Student: The target is a DUF4258 domain-containing protein from Pseudonocardiaceae: MQVIYSGHAKRRMRQRGITDSDVRACLGNPQLRIVSGESTVYQGGVGSRTLKVMVASDRDTDAMKFVITTVWRGDDDDD

The starting binder is a nanobody: QVQLVESGGGLVQPGGSLRLSCAASGSLSGLKHMGWYRQAPGEQRESVASMSDSGTTKYADSVKGRFTISRDNAKNTVALQMNSLKPEDTAVYYCHAFLIRSGDPFFYWGQGTQVTVSS

This is the structural model for those sequences.
């Protein structure tokens, strides 16, 4: 499975300490999948934490995911 | 914080009708859609119907033509009209809101309302 990141996603990952491995763990075994128009959000466990990964719905296939942004659950503010 | 409160669930005979309502309180800034999910015992929660902030609706194939989602003028309340109910529609129905704020996704869920279609 190919995972491609937007520039925004890369910045958020750096800021939030989220790695490609964390994103792949969430996408590979999601607890919840929410489709909202052009965006699809996956939520899944990564170690003891829970990650939300938002992908472009039109670039979300078994072979490829395009990640728009990602955030830890409970880290919704940018403090 | 957003709080969602469902109402209108109950027991109904096959072929009957129910109307669910969901009232949202708190700030809905960044709202992308509101709608309804359902979960039967031992199953995963599934989407039933949703309405986007622009008014676009979507329905699960199993409910098309029988269920209608609508929104009040204030856009803080959504309703689900359920007609021609079948035993397979039996589930807990959850109101759901999806918001994007500062580029991040937020999910809110109601506590659920039981719908039972008894043959």
């Amino acid at each position: 499975m190919q995972v491609i990141y937007s520039g925004h996603a890369k910045r958020r990952m750096r800021q939030r300490g989220i790695t490609d491995s964390d994103v792949r763990a969430c996408l590979g075994n999601p607890q919840l999948r929410i489709v909202s128009g052009e965006s699809t959000v996956y939520q899944g466990g990564v170690g003891s934490r829970t990650l939300k990964v938002m992908v472009a719905s039109d670039r979300d296939t078994d072979a490829m995911k395009f990640v728009i942004t990602t955030v830890w659950r409970g880290d919704d503010d940018d403090d | 914080q957003v709080q969602l409160v469902e109402s209108g669930g109950g027991l109904v005979q096959p072929g009957g009708s129910l109307r669910l309502s969901c009232a949202a309180s708190g700030s809905l800034s960044g709202l992308k859609h509101m709608g309804w999910y359902r979960q039967a015992p031992g199953e995963q929660r599934e989407s039933v119907a949703s309405m986007s902030d622009s008014g676009t609706t979507k329905y699960a194939d199993s409910v098309k033509g029988r269920f209608t989602i609508s929104r009040d003028n204030a856009k803080n309340t959504v309703a689900l009209q359920m007609n021609s109910l079948k035993p397979e529609d039996t589930a807990v129905y959850y109101c759901h809101a999806f918001l994007i704020r500062s580029g991040d996704p937020f999910f809110y869920w109601g506590q659920g309302t039981q719908v039972t279609v008894s043959s």

How does it sit?

Tutor: The structures, and every verdict on binding, are computed rather than measured. Numbering runs sequentially along each chain, not by an antibody scheme. The binder's CDR3 loop lays Phe98, Pro105 and Phe107 across target strands bearing Ile34, Val41, Met54 and Val71. Its Asp104 forms a salt bridge with Arg16 on a target helix.

Student: I'm tempted to drop Phe98Leu/Phe107Arg from consideration. In CDR3, both rings touch target Val41; Phe98 also meets target Ser36, and Phe107 target Ile34 and Lys52. Would I miss a better binder?

Tutor: No, predicted binding declines sharply, with no reliable pose. Arginine may be unwelcome beside hydrophobic residues and a lysine, though this trial cannot separate the mutations.

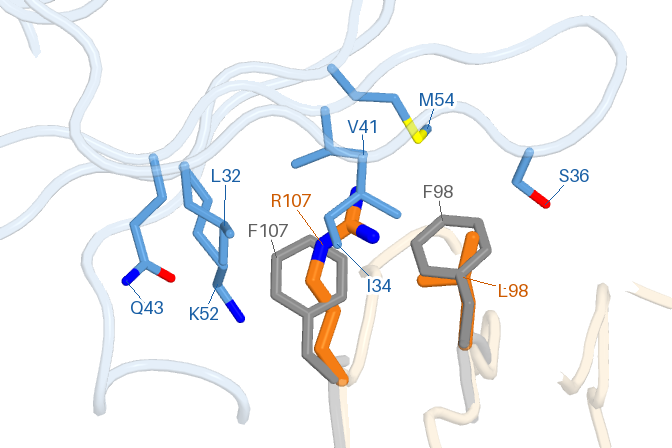
Phe98Leu/Phe107Arg overlaid on the earlier pose, with old side chains gray, new ones orange, and target residues including Ile34 and Val41 blue. The close-ups each come from a single predicted structure, whose polar contacts are dashed; the text counts only contacts that most of the models share.

Student: Will Phe98Tyr/Pro105Ser engage the target more strongly? Pro105 rests on target Val41, Met54 and Val71, and its backbone hydrogen-bonds to target Lys52.

Tutor: No, far less strongly, the prediction says, and placement becomes uncertain. Both mutations add hydroxyls near a hydrophobic patch, and losing proline may loosen the loop.

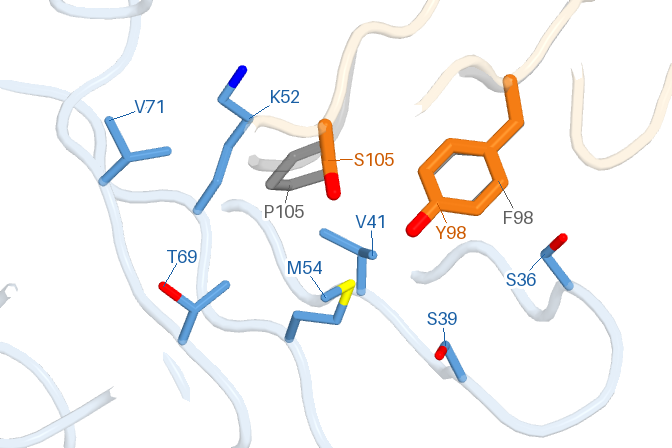
Phe98Tyr/Pro105Ser overlaid on the earlier pose, near target Val41, Met54 and Val71.

Student: Suppose I introduce Phe98Arg/Gly103Ala. In CDR3, Gly103 only grazes target His8, Met54 and Thr69. What happens?

Tutor: Computed binding decreases greatly, leaving no trustworthy pose. A charge against target Val41 could be costly, or the loop may need glycine's flexibility.

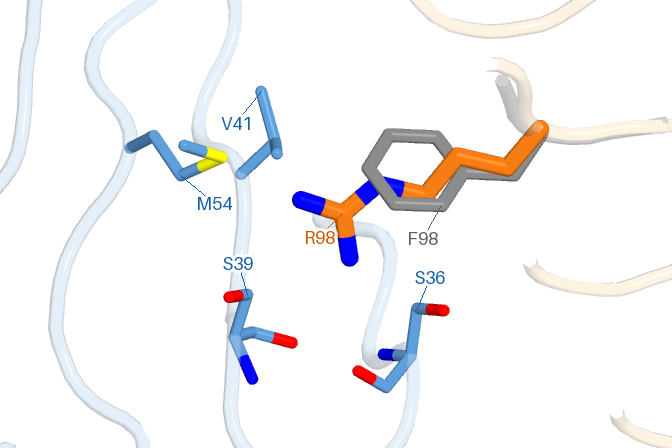
Phe98Arg overlaid on the earlier pose, near target Ser36 and Val41.

Student: Would skipping His33Leu/Ile100Ala mean missing a better binder? His33, in CDR1, hydrogen-bonds to target Ser36; Ile100, in CDR3, leans on target Met54.

Tutor: No, predicted binding declines. Leu33 touches target Ser36 without the hydrogen bond, and Ala100 hardly reaches target Met54. Either loss could matter, even though binder Phe98 now contacts that methionine.

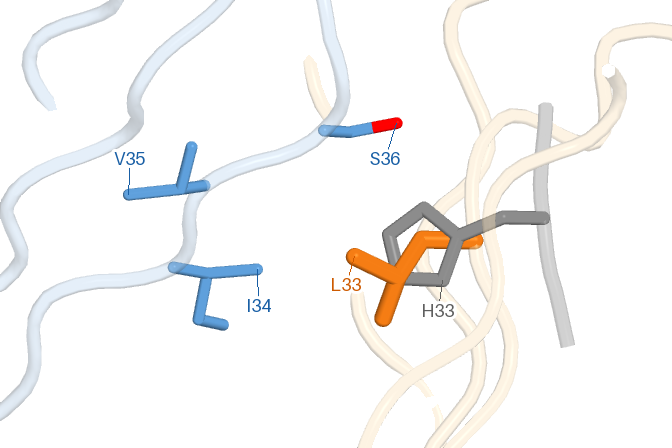
His33Leu beside target Val35 and Ser36.

Student: Will His33Gln/Phe106Tyr bind more strongly? It replaces the same histidine, plus a CDR3 ring lying against target Asp76.

Tutor: Yes, more strongly in the model, so it becomes the incumbent, our best so far. Gln33 hydrogen-bonds to target Ser36 and the backbone of target Val35, while Tyr106 touches target Asp76 and Asp77. The flexible amide plausibly suits that strand, and the hydroxyl the acidic tail, but neither is isolated.

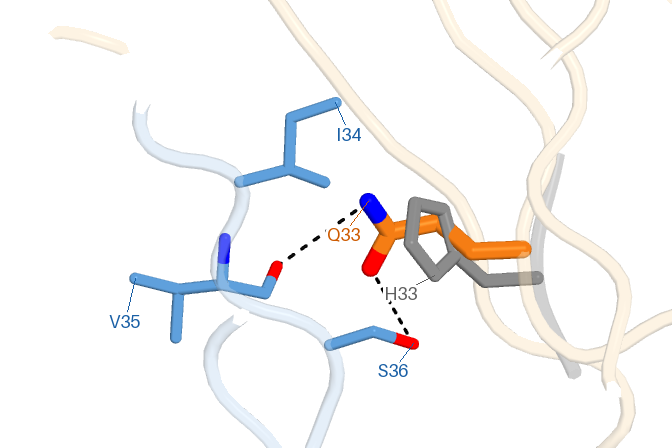
His33Gln beside target Val35 and Ser36.

Student: What happens if I add Lys58Arg/Tyr108Lys? Lys58, in CDR2, brushes target Val35, and Tyr108, in CDR3, contacts target Asp78.

Tutor: Predicted binding increases, and both carry forward. Lys108 keeps that contact and hydrogen-bonds to the backbone of target Asp76; Arg58 merely skims the target. Binder Phe107 gains target Gln43 and a backbone hydrogen bond to target Asp77, while binder Tyr37 reaches target Ile34. Positive charge near the acidic tail may contribute.

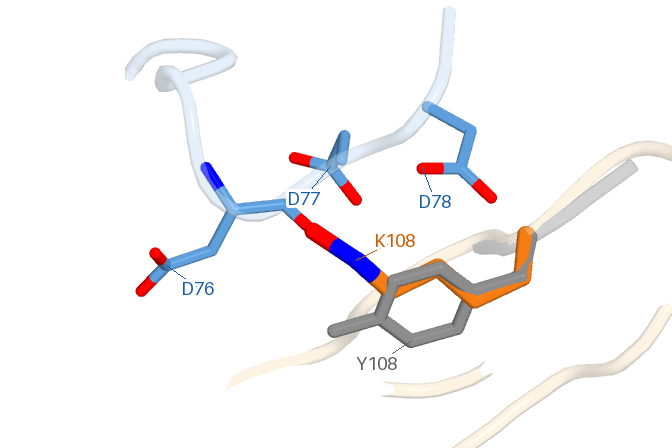
Tyr108Lys beside target Asp76, Asp77 and Asp78.

Student: Would I lose a better binder by dropping Ile100Val/Tyr106His? Those residues currently touch target Met54 and Asp76, respectively.

Tutor: No, binding is expected to decline. The shorter Val100 has no lasting contact. His106 touches target Asp76 and Asp77, but binder Lys108 loses its hydrogen bond, and Phe107's shifts to target Asp78. Reduced packing or a rearranged tail could be responsible.

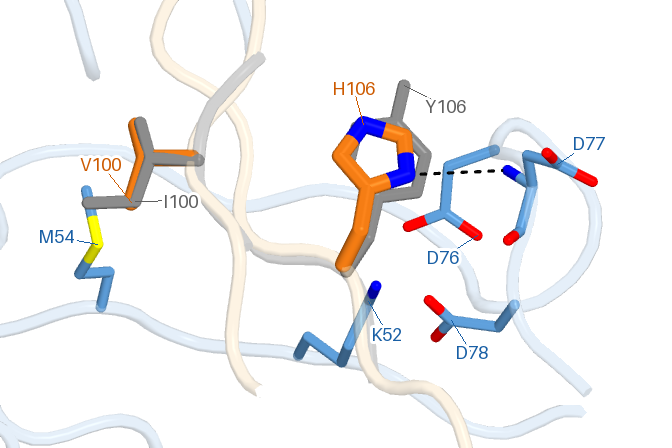
Ile100Val/Tyr106His beside target Met54, Asp76 and Asp77.

Student: Will Gln33Gly/Tyr106Leu hold the target more strongly? Gln33 bonds to the backbone of target Val35, and Tyr106 rests on target Asp76.

Tutor: No, less strongly, by prediction. Gly33 has no side chain to make that bond. Leu106 moves to target Asp77 and Asp78, and binder Phe107 and Lys108 lose their hydrogen bonds to the tail. New contacts, including a backbone bond from binder Lys32 to target Ser36, apparently cannot compensate.

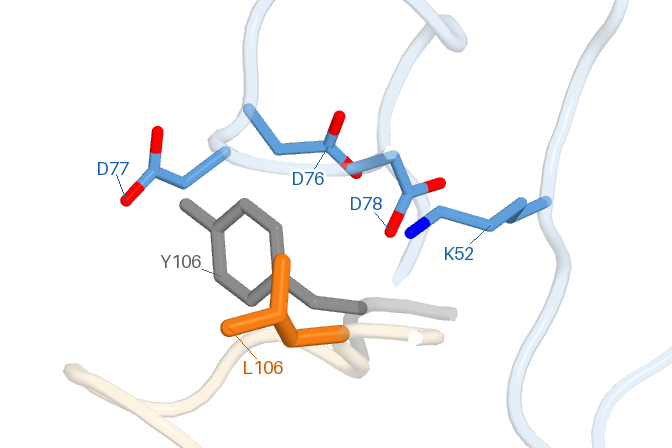
Tyr106Leu beside target Asp76, Asp77 and Asp78.

Student: Say I introduce Asp104Trp/Tyr106His, changing that tyrosine again. Asp104 pairs with target Arg16 and touches target Val71. What happens?

Tutor: Modelled binding decreases steeply, and no dependable pose emerges. Tryptophan is bulky and cannot form the salt bridge, a plausible cause, although histidine may share the blame.

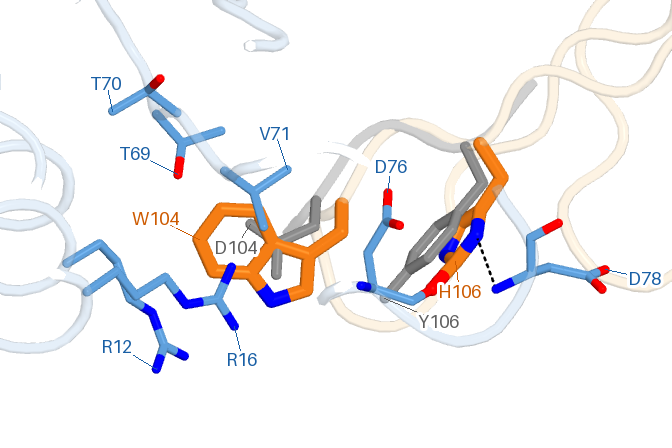
Asp104Trp/Tyr106His overlaid on the earlier pose, near target Arg16, Val71 and Asp76.

Student: I'm tempted to skip Phe107Leu/Lys108Tyr. Phe107 covers target Ile34, Val41, Gln43 and Lys52, while Lys108 holds the tail. Would I miss an improvement?

Tutor: No, predicted binding is about the same, so the incumbent stays. Leu107 retains target Ile34 and Lys52; Tyr108 touches target Asp79 but lacks lysine's hydrogen bond. Leucine may provide enough packing, though opposing effects could be cancelling.

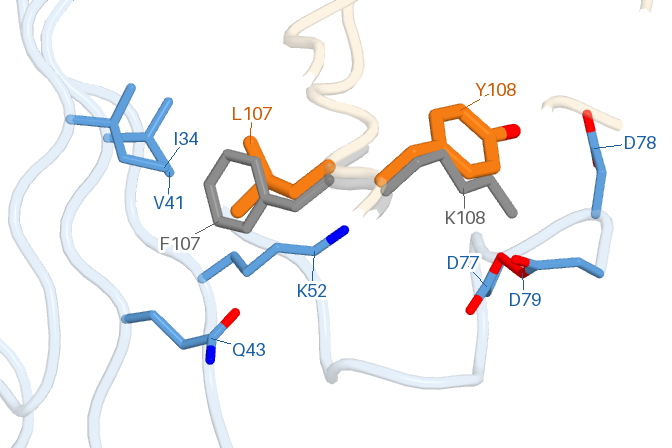
Phe107Leu/Lys108Tyr beside target Ile34, Lys52 and Asp79.

Student: Will Asp104Glu/Phe107Arg engage more strongly? It alters the partner of target Arg16 and the ring over target Ile34.

Tutor: No, far less strongly in the prediction, with no credible pose. Glutamate keeps the charge but may be too long. Both trials containing Arg107 fare badly, which casts suspicion on it without isolating it.

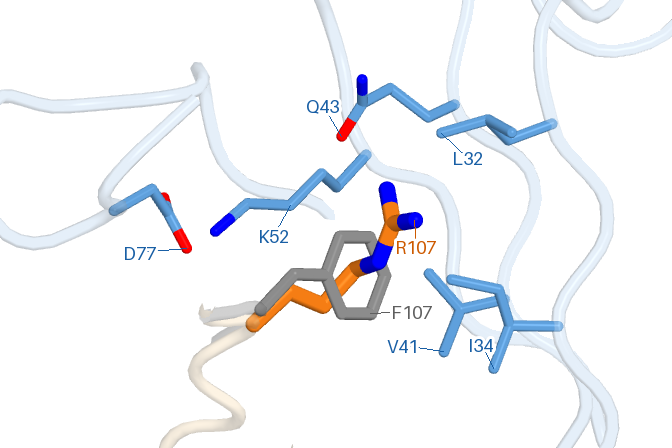
Phe107Arg overlaid on the earlier pose, near target Ile34, Val41 and Lys52.

Student: What happens with Tyr106Trp/Phe107Asn, replacing the rings on target Asp76 and around target Ile34?

Tutor: Computed binding stays roughly level, and neither is kept. Asn107 retains only target Ile34, while Trp106 touches target Asp76 and Asp77, and binder Lys108 reaches target Asp79. Tail contacts may offset lost packing; either way, position 107 seems not to require a ring.

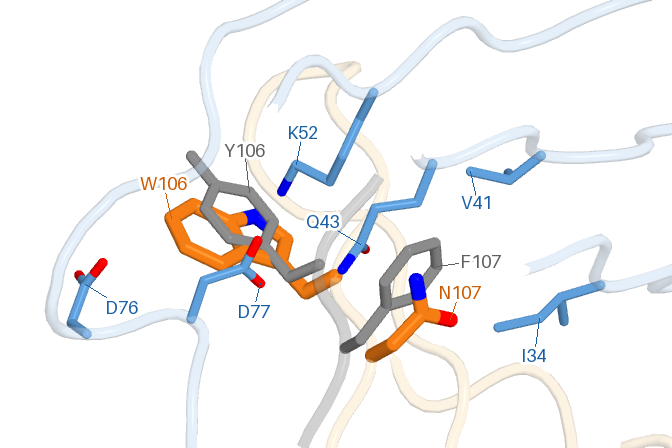
Tyr106Trp/Phe107Asn beside target Ile34, Asp76 and Asp77.

Student: Would dropping Ser29Phe/Phe107Leu cost me a better binder? Ser29, in CDR1, has no stable target contact; Phe107 still spans target Ile34, Val41, Gln43 and Lys52.

Tutor: Yes, keep it; it is predicted to bind better and becomes the incumbent. Phe29 makes no lasting contact either, and Leu107 rests on target Ile34 alone. These contacts don't explain the gain.

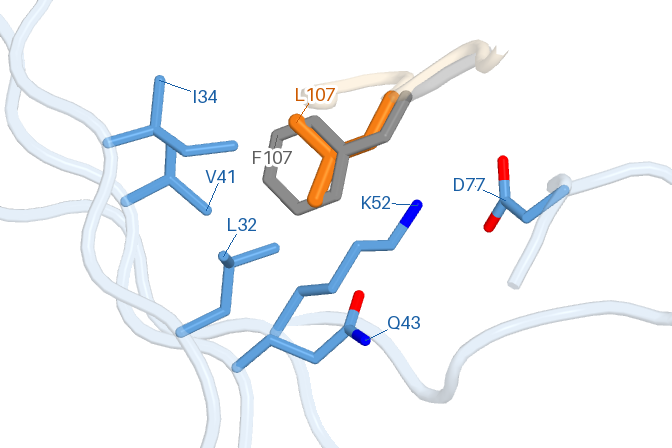
Phe107Leu beside target Ile34, Gln43 and Lys52.

Student: Will Thr56Arg/Phe98Leu strengthen engagement? Thr56, in CDR2, lacks a steady partner, and Phe98 touches target Ser36 and Val41.

Tutor: No, modelled binding is about as strong, and the incumbent stands. Arg56 finds no partner, and Leu98 keeps only target Val41. Added contacts, including a hydrogen bond from binder Tyr37 to the backbone of target Arg33, bring no net benefit. Leucine appears sufficient at 98, pointing further toward Arg107 as the first trial's problem.

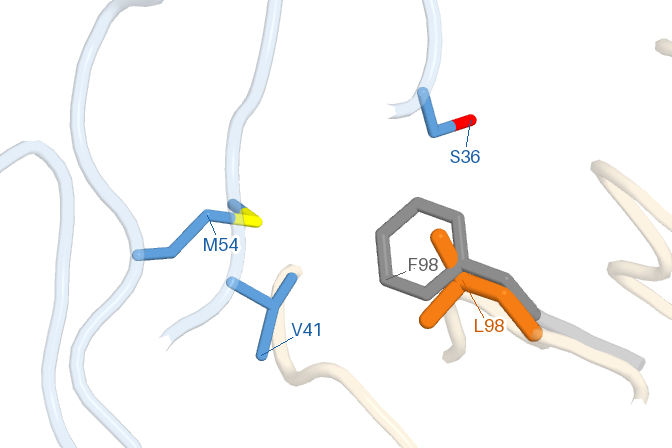
Phe98Leu beside target Ser36, Val41 and Met54.

Student: Suppose I introduce Met34Ile/Thr57Ile/Phe98Leu. Phe98 sits as before, while binder Met34 in CDR1 and Thr57 in CDR2 have no consistent target contact. What happens?

Tutor: Predicted binding increases, and all three carry forward. Leu98 touches target Val41, and neither new isoleucine steadily meets the target. Binder Leu107 gains target Gln43, while binder Arg58 and Pro105 lose target Val35 and Met54, respectively. The isoleucines might adjust the loops' support, but the contacts leave the gain unexplained.

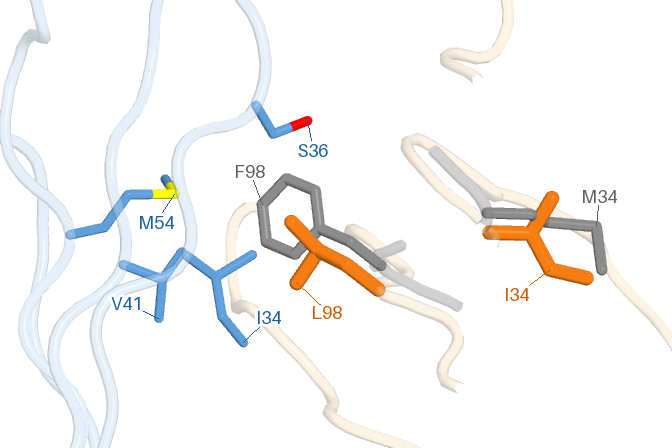
Met34Ile/Phe98Leu with target Ile34, Ser36 and Val41.

Student: Would passing over Leu98Phe/Leu107Pro mean missing a better binder? Leu98 touches target Val41. Leu107 now contacts target Ile34, Gln43 and Lys52, and its backbone hydrogen-bonds to target Asp77 and Asp78.

Tutor: No, predicted binding declines sharply. Phe98 regains target Ser36, but Pro107 keeps only target Lys52, and binder Lys108 loses its bond to target Asp76. Proline lacks a backbone NH and restricts loop shape, making it the likelier cause, since earlier incumbents accommodate Phe98.

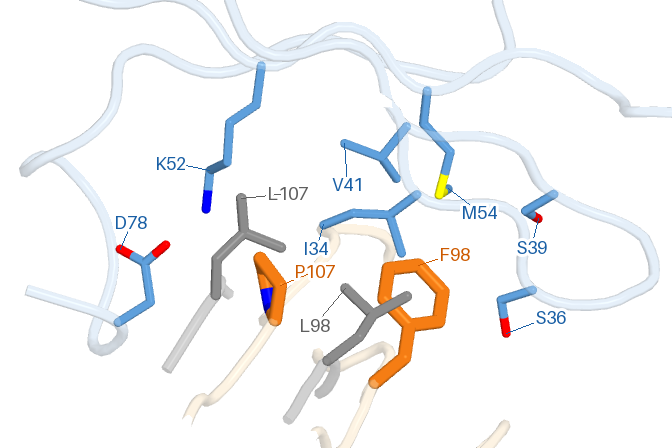
Leu98Phe/Leu107Pro beside target Ile34, Val41, Lys52 and Asp78.

Student: Which design is best overall?

Tutor: The one carrying Ser29Phe/His33Gln/Met34Ile/Thr57Ile/Lys58Arg/Phe98Leu/Phe106Tyr/Phe107Leu/Tyr108Lys. It is predicted to bind far better than the start, with a confidently modelled interface. Its sequence is: QVQLVESGGGLVQPGGSLRLSCAASGSLFGLKQIGWYRQAPGEQRESVASMSDSGTIRYADSVKGRFTISRDNAKNTVALQMNSLKPEDTAVYYCHALLIRSGDPYLKWGQGTQVTVSS

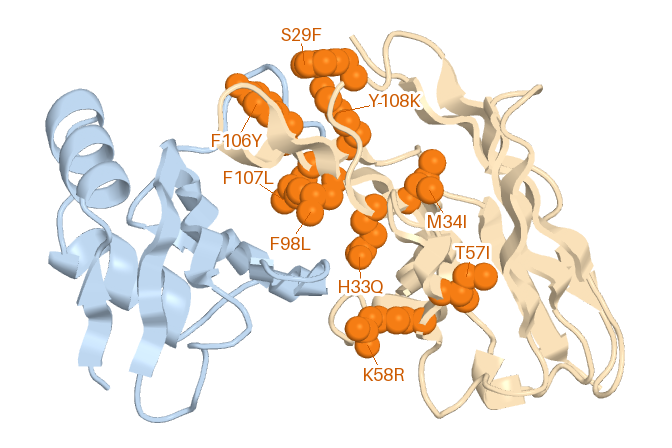
The whole final complex, target pale blue and binder pale orange, with side chains that differ from the start as orange spheres.

Student: So what does this target want from a binder?

Tutor: The predictions favor a largely hydrophobic CDR3 face over the strands: leucine or phenylalanine at binder 98 against target Val41, Pro105 against target Val41 and Val71, and Leu107 against target Ile34, with its backbone free to bond to the tail. Binder His96 and Trp109 add packing on target Ile34 and Leu32, respectively.

Around that face, they favor polar partners: binder Gln33 for the backbone of target Val35, Asp104 for target Arg16, and Tyr106 and Lys108 along the acidic tail, though tryptophan at 106 and tyrosine at 108 are tolerated in combination.

They disfavor designs with arginine at binder 98 or 107, tyrosine at 98, proline at 107, histidine or leucine at 106, a shortened Ile100, no hydrogen-bonding side chain at 33, or replacements for Asp104 or Pro105. Because the mutations come in groups, each single-position preference remains an inference.